# Side-chain replacements in a 94-residue minibinder

The target is a bacterial spore germination immunoglobulin-like domain-containing protein from Actinomycetota.

Target sequence: MEVTMILCDAAQEVGGKLYILGGGWSFLHRPDAPTAMALAIKIAVPWNETNEPHTLRALLLTDDGDPVQFEGEPVQASGDFEIGRPPGIKPGTNLDAPFVLAFQLALPAGGYVWELQIDESQAARTAFRVLEAAA

Starting binder sequence: SSEGKPPNVLVQLIIEKDREGKPTRLSPFVTILGGEVEGTLSAEEIREALREIRRRLREEGERLLRLTAYGRLTSEEIEEIEEMMRELLREAKQ

The predicted pose of the binder on its target:
Amino acid sequence: MEVTMILCDAAQEVGGKLYILGGGWSFLHRPDAPTAMALAIKIAVPWNETNEPHTLRALLLTDDGDPVQFEGEPVQASGDFEIGRPPGIKPGTNLDAPFVLAFQLALPAGGYVWELQIDESQAARTAFRVLEAAA
Amino acid sequence: SSEGKPPNVLVQLIIEKDREGKPTRLSPFVTILGGEVEGTLSAEEIREALREIRRRLREEGERLLRLTAYGRLTSEEIEEIEEMMRELLREAKQ
Repeated sequence: MEVTMILCDAAQEVGGKLYILGGGWSFLHRPDAPTAMALAIKIAVPWNETNEPHTLRALLLTDDGDPVQFEGEPVQASGDFEIGRPPGIKPGTNLDAPFVLAFQLALPAGGYVWELQIDESQAARTAFRVLEAAA
Repeated sequence: SSEGKPPNVLVQLIIEKDREGKPTRLSPFVTILGGEVEGTLSAEEIREALREIRRRLREEGERLLRLTAYGRLTSEEIEEIEEMMRELLREAKQ
């Protein structure tokens, strides 16, 4: 599946549309400070994969590839999605499915990667860095 | 996790059906949050919200059903809520 994923301050999905605020950054400037962020995601679901369930997981990793933990649990979103076929759509048409995954994090300075997995396979990655506080 | 506080989680559910009752989007999610949140519900409050979604689905014929709820939930409570959401999805597909 093709995926577009944008890291942003906030996003909302309403009526099949993504409303994205503060998208496109790759740096945070306040280490260890509570920070809201979201993944705005559009998945192009091939026709032959509609009407069946798929798994979706976003996992936060350090730049060493280790899962980020909070109170002993990996920071992640996981769930399923199943996209139906609207009436009148030509067979073979990809169907776009929008998603918003929202998080509240307080991260040390360092490098991080959001890894998105569909059906347990890597589908997208986006990296960011939390910078050390200015002296 | 150790004998500490249960994690903060976000529970999300989307059920969308067309006018003929055929599912067009089914999406349950649980997110493990990396920080404190306000406005958390108990596991029972979240289960009650899911029962209300079931009622709206079955009794009122609603086609657009969503839940967004924060909770501080044990692993067992998360599993129960995930199972309830899967049951709702099976009912939505019938």

Nothing here is measured in the laboratory; every structure and every effect on binding is a computed prediction.

## Trial 1: P7A, D18E and L33I

According to the structural model, the binder replacements P7A, D18E and L33I together decrease binding, so the starting design remains the parent sequence. A7 loses the proline's contact with target E73, and I33 gives up the leucine's packing against target F103, only grazing target F70. The longer E18 reaches target P87. The losses may outweigh that gain, but the three effects cannot be separated.

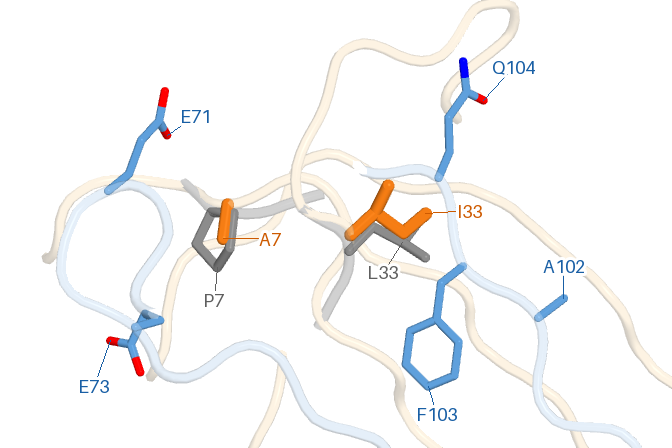
Binder L33I and P7A near target E71, E73 and F103, with old side chains gray, new ones orange and target residues blue. Only one of the repeated predictions is pictured each time, with dashes for its possible hydrogen bonds; the text counts only contacts that most of the models share.

## Trial 2: I14T

Of the parent sequence and the I14T variant, the predicted better binder is the variant, which becomes the new parent. Neither residue at this first-strand position holds a lasting contact with the target. Elsewhere, binder R25 trades its salt bridge with target E13 for packing against target F99, and binder S27 loses a hydrogen bond to the backbone of target D80. The benefit of the smaller, more polar threonine is presumably indirect.

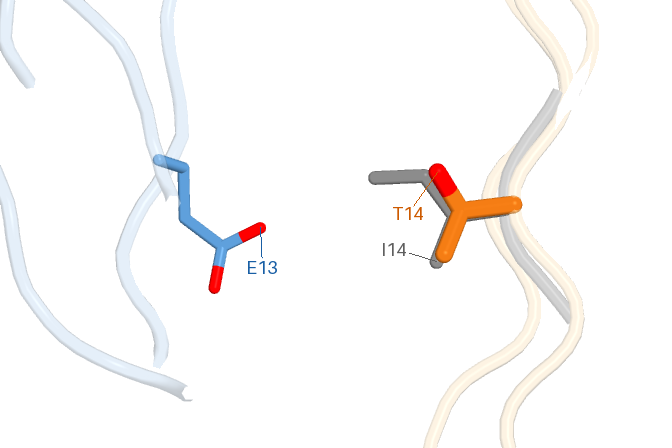
Binder I14T, shown with target E13.

## Trial 3: L26V

L26V is predicted to make binding much looser, and the parent sequence keeps its leucine. Position 26 lies in the binder's second strand, which pairs with a target strand through backbone hydrogen bonds. Both residues bond to target E82 in this way and rest against it, so the contacts do not explain the drop. Valine is shorter and branches closer to the backbone, which may give a poorer fit.

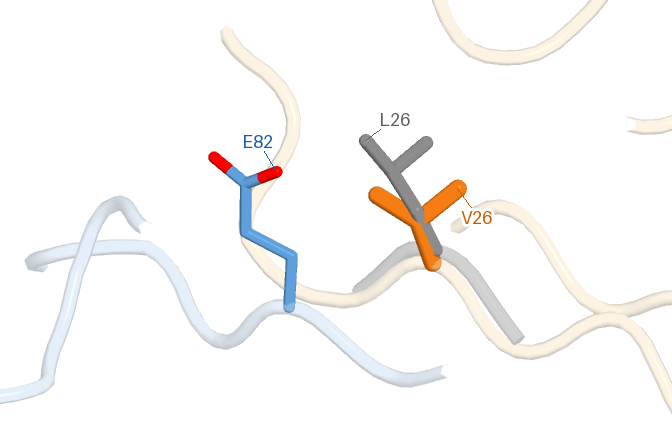
Binder L26V beside target E82.

## Trial 4: Q12M

In the model, Q12M sharply decreases binding and is set aside. Glutamine and methionine at this first-strand position both merely brush target V100. Binder R25 moves from target F99 back to its salt bridge with target E13, but nothing at position 12 itself accounts for so large an effect.

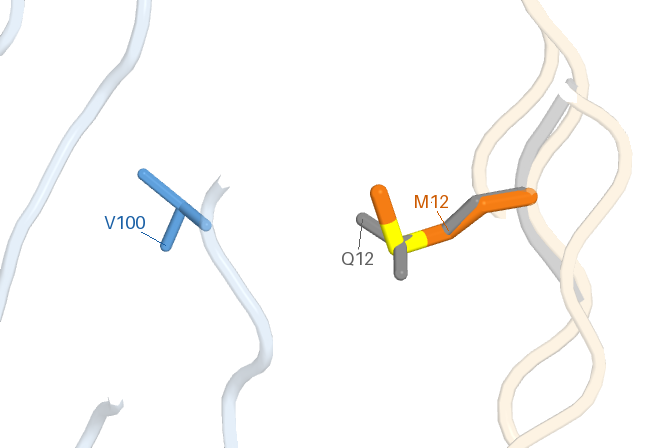
Binder Q12M beside target V100.

## Trial 5: R25S, T31Y and G35L

Between the parent sequence and the variant with R25S, T31Y and G35L, the predicted better binder is the parent by far, and it stays. In the parent, R25 contacts target P98 and F99, T31 sits against target A77 and F103, and G35 bonds to the backbone of target Q104. The variant cannot be placed reliably, so its contacts are unknown. A bulky tyrosine might crowd the threonine's site, though any of the replacements could be responsible.

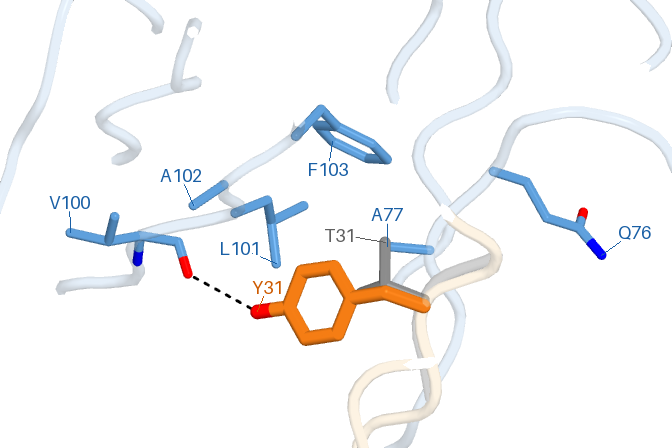
Binder T31Y among target A77, L101 and F103.

## Trial 6: N8L

N8L is expected to give a far looser binder than the parent sequence and is dropped. The first-strand asparagine lightly touches target F70, whereas leucine finds no stable partner. Binder P7 also loses target E73, and binder G35 loses its backbone bond to target Q104. This suggests a wider disturbance: a hydrophobic side chain placed near an aromatic ring need not pack against it.

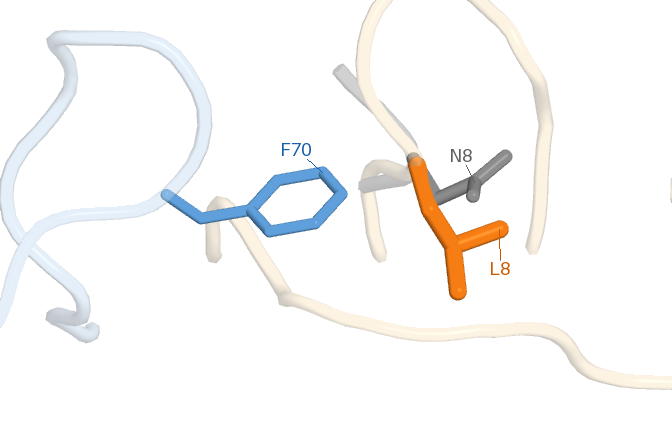
Binder N8L near target F70.

## Trial 7: D18L

According to the model, D18L decreases binding, leaving the parent sequence unchanged. The loop aspartate skims target P87, while leucine settles against target P86, and binder R25 again swaps target F99 for target E13. The new hydrophobic contact brings no net benefit, perhaps because this loop is better suited to a small polar residue.

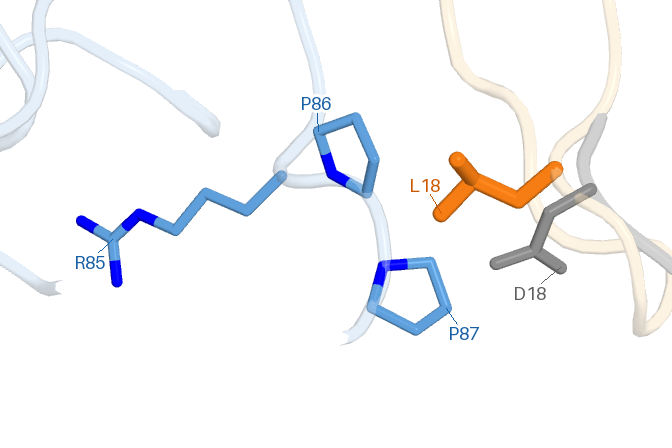
Binder D18L beside target R85, P86 and P87.

## Trial 8: Q12R, R25L and I32L

Of the parent sequence and the variant carrying Q12R, R25L and I32L, the parent is predicted to bind much better and is retained. R12 gains a hydrogen bond to the backbone of target V100. However, L25 cannot reproduce the arginine's side-chain bond to target P98 and also leaves target F99. L32 keeps its backbone pairing with target Q76 but slips off target P74. Either loss could contribute.

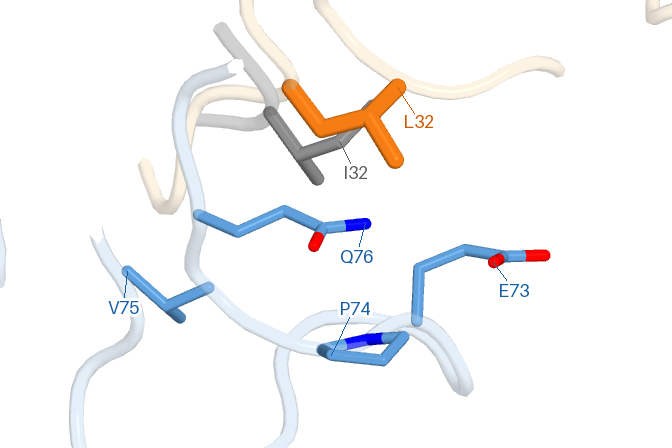
Binder I32L alongside target E73, P74, V75 and Q76.

## Trial 9: D18F, I32H and K93Y

Together, D18F, I32H and K93Y are predicted to loosen binding greatly, and none is kept. F18 has no persistent target contact, and H32 leans on target E73 in place of P74. In the binder's second helix, Y93 gives up the lysine's salt bridge with target E82, while binder L26 stops packing against that glutamate. Weaker support around target E82 is a plausible cause, although this trial does not isolate it.

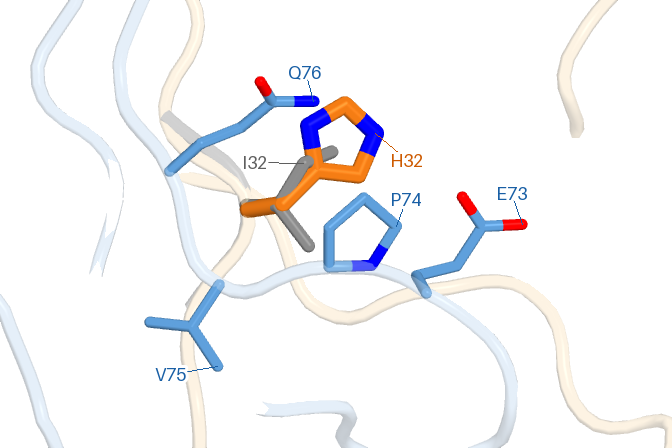
Binder I32H alongside target E73, P74, V75 and Q76.

## Trial 10: K5A, P23F and R25H

The model indicates that K5A, P23F and R25H jointly decrease binding, so the parent sequence stands. A5, like the lysine, hardly engages target E71. F23 adds packing against target E82 and G84. H25 lies against target I83 and F99 but lacks the arginine's hydrogen bond to the backbone of target P98, which may matter more than the added ring contacts.

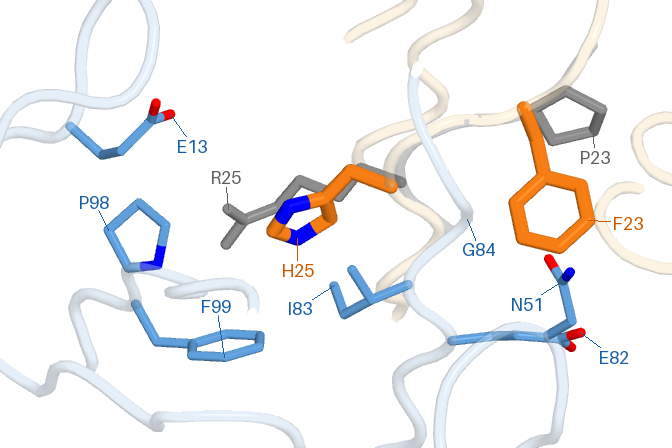
Binder R25H and P23F with target E82, I83, G84, P98 and F99.

## Trial 11: G35R

Between the parent sequence and the G35R variant, the predicted better binder is the variant, and G35R joins I14T in the parent. Glycine at this loop position offers a backbone hydrogen bond to target Q104. Arginine keeps it, adds a further hydrogen bond to that residue, and lies along target P34, Q104, L105 and A106. Binder L33 and Y70 now engage target Q104 too. The gain probably comes from a long side chain that both covers surface and donates hydrogen bonds.

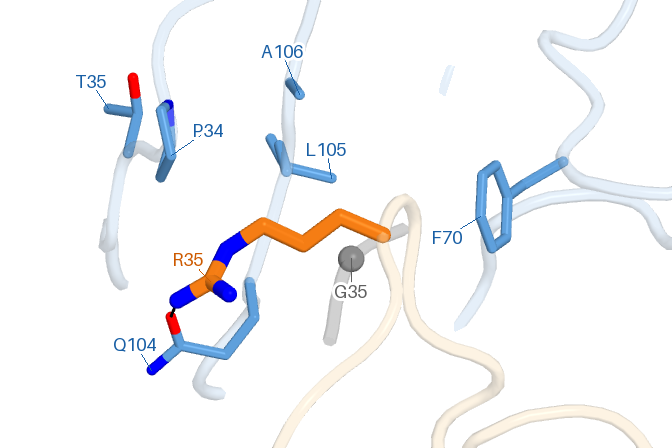
Binder G35R among target P34, Q104, L105 and A106.

## Trial 12: P23Y

P23Y is predicted to make binding neither appreciably tighter nor looser, and the parent sequence keeps proline. That loop residue only grazes target G84, while tyrosine packs against target E82 and G84 and hydrogen bonds to target N51 and E82. These additions may be offset by losing the rigidity that proline gives a loop.

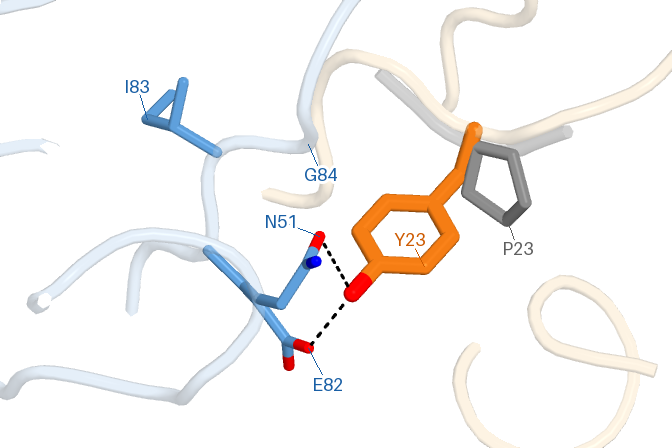
Binder P23Y near target N51, E82 and G84.

## Trial 13: I32D

In the structural model, I32D strongly decreases binding and is discarded. The second strand's backbone bond to target Q76 survives, but binder L33 loses target F103 and Q104, and binder S27 loses target F81. Aspartate puts a negative charge near target E73, so repulsion or the cost of shedding water may unsettle the strand.

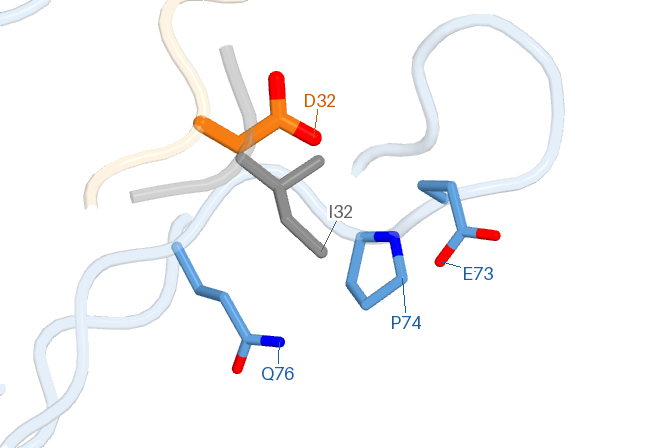
Binder I32D near target E73, P74 and Q76.

## Trial 14: R35Y

Of the parent sequence and the R35Y variant, the model favors the parent by a wide margin, so arginine stays. Tyrosine covers the same target residues and retains the backbone bond, but loses the additional hydrogen bond to target Q104. Binder L33 and Y70 also let go of that glutamine. Bulk alone therefore seems insufficient, and arginine's advantage probably lies in the network it supports.

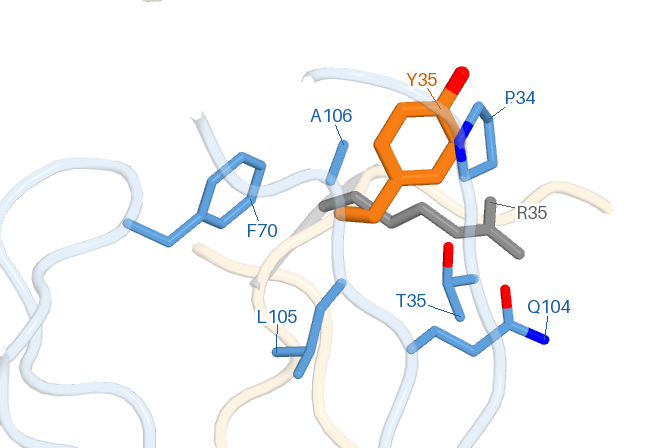
Binder R35Y among target P34, Q104, L105 and A106.

## Trial 15: Q12V

Q12V is expected to leave binding about as tight as that of the parent sequence and is not adopted. Valine loses the faint contact with target V100, and binder S27 leaves target F81. Glutamine's amide thus appears dispensable in this parent, so lost polarity is a poor explanation for the earlier methionine result.

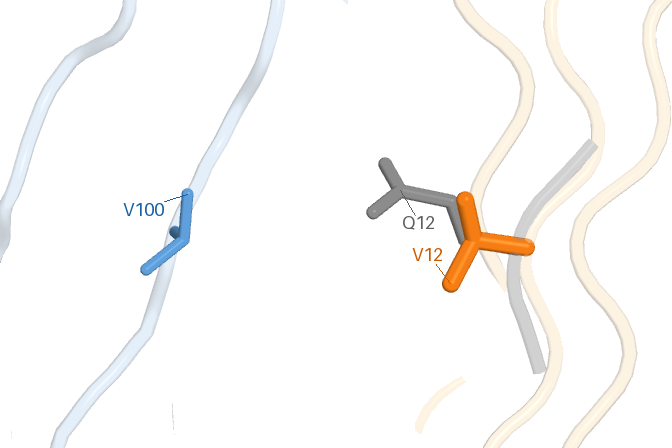
Binder Q12V near target V100.

## Trial 16: P7V, P28Y and I32Y

According to the model, P7V, P28Y and I32Y together increase binding, and all enter the parent sequence. V7 touches target E73 less than proline does, while Y32 now packs against it. Y28 extends the proline's contact with target D80 to target G79, and both tyrosines preserve the backbone pairing. Binder N8 and Q12 gain hydrogen bonds to target E71 and V100 respectively, though binder G34 loses one to target A106. Removing prolines may regularize the strands, and the rings may add useful surface, but no single replacement can be credited.

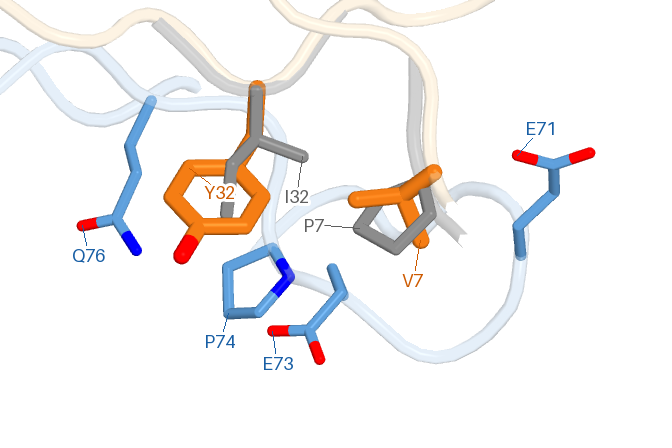
Binder I32Y and P7V with target E71, E73, P74 and Q76.

## Trial 17: L26A, V30F and Y32F

Between the parent sequence and the variant with L26A, V30F and Y32F, the predicted better binder is the parent, which is kept. All three positions retain their backbone bonds. The small A26 no longer packs against target E82, F30 gains no contact from its ring, and F32 rests on target Q76 as well as E73. Binder N8 loses its bond to target E71. The losses may outweigh new hydrogen bonds from binder Y28 and G34.

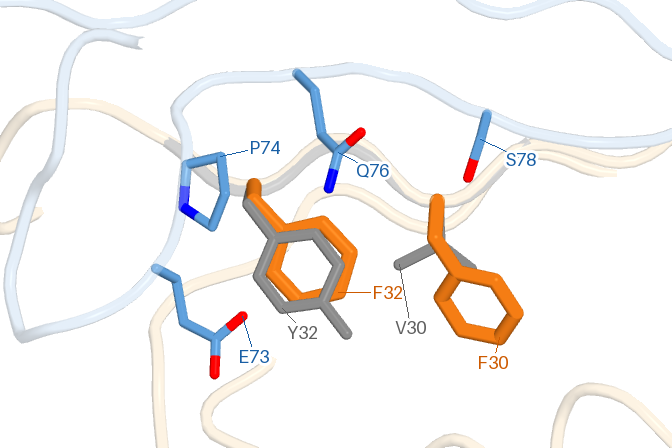
Binder Y32F and V30F with target E73, Q76 and S78.

## Trial 18: L10F, L26W and E36D

L10F, L26W and E36D are predicted to make a looser binder, and the parent sequence is unchanged. F10 loses the leucine's packing against target A102. W26 adds a hydrogen bond to target E82, while D36 still holds a negative charge near target E71. Binder N8, F29 and R35 each lose a contact, which hints that the larger rings shift the fit.

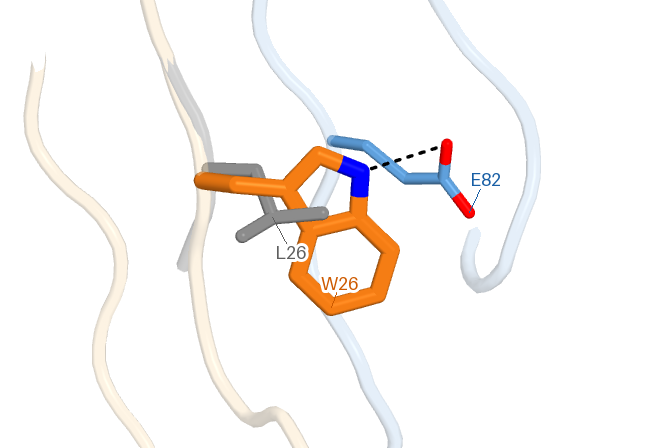
Binder L26W beside target E82.

## The resulting design

The best design is that of trial 16, carrying P7V, I14T, P28Y, I32Y and G35R. It is predicted to bind far better than the starting design, and its interface is modelled with confidence.

Final binder sequence: SSEGKPVNVLVQLTIEKDREGKPTRLSYFVTYLGREVEGTLSAEEIREALREIRRRLREEGERLLRLTAYGRLTSEEIEEIEEMMRELLREAKQ

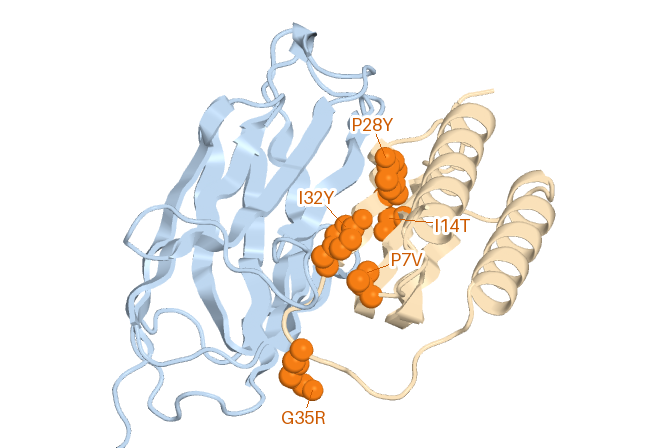
The final complex, with the target pale blue, the binder pale orange and side chains that differ from the start as orange spheres.

## What this target wants from a binder

The predictions favor a binder strand, positions 24 to 32, paired backbone to backbone with the target stretch from Q76 to G84. Binder F29 covers a hydrophobic patch at target L56, F99 and L101, while T31 and L33 meet target F103. Leucine is preferred to valine at binder position 26, and tyrosines at 28 and 32 are favored in combination with valine at 7.

Beyond that strand, the model favors arginine at binder position 35, which both packs and hydrogen bonds around target Q104, and threonine at 14, apparently for indirect reasons. Positive binder residues face target glutamates: R25 and R66 at E13, R72 at E71, and K93 at E82, although none is tested alone.

The predictions argue against aspartate at binder position 32, tyrosine at 35, methionine at 12, and leucine at 8 or 18. Added contacts alone are an unreliable guide, so judge each replacement also by what happens to the contacts around it.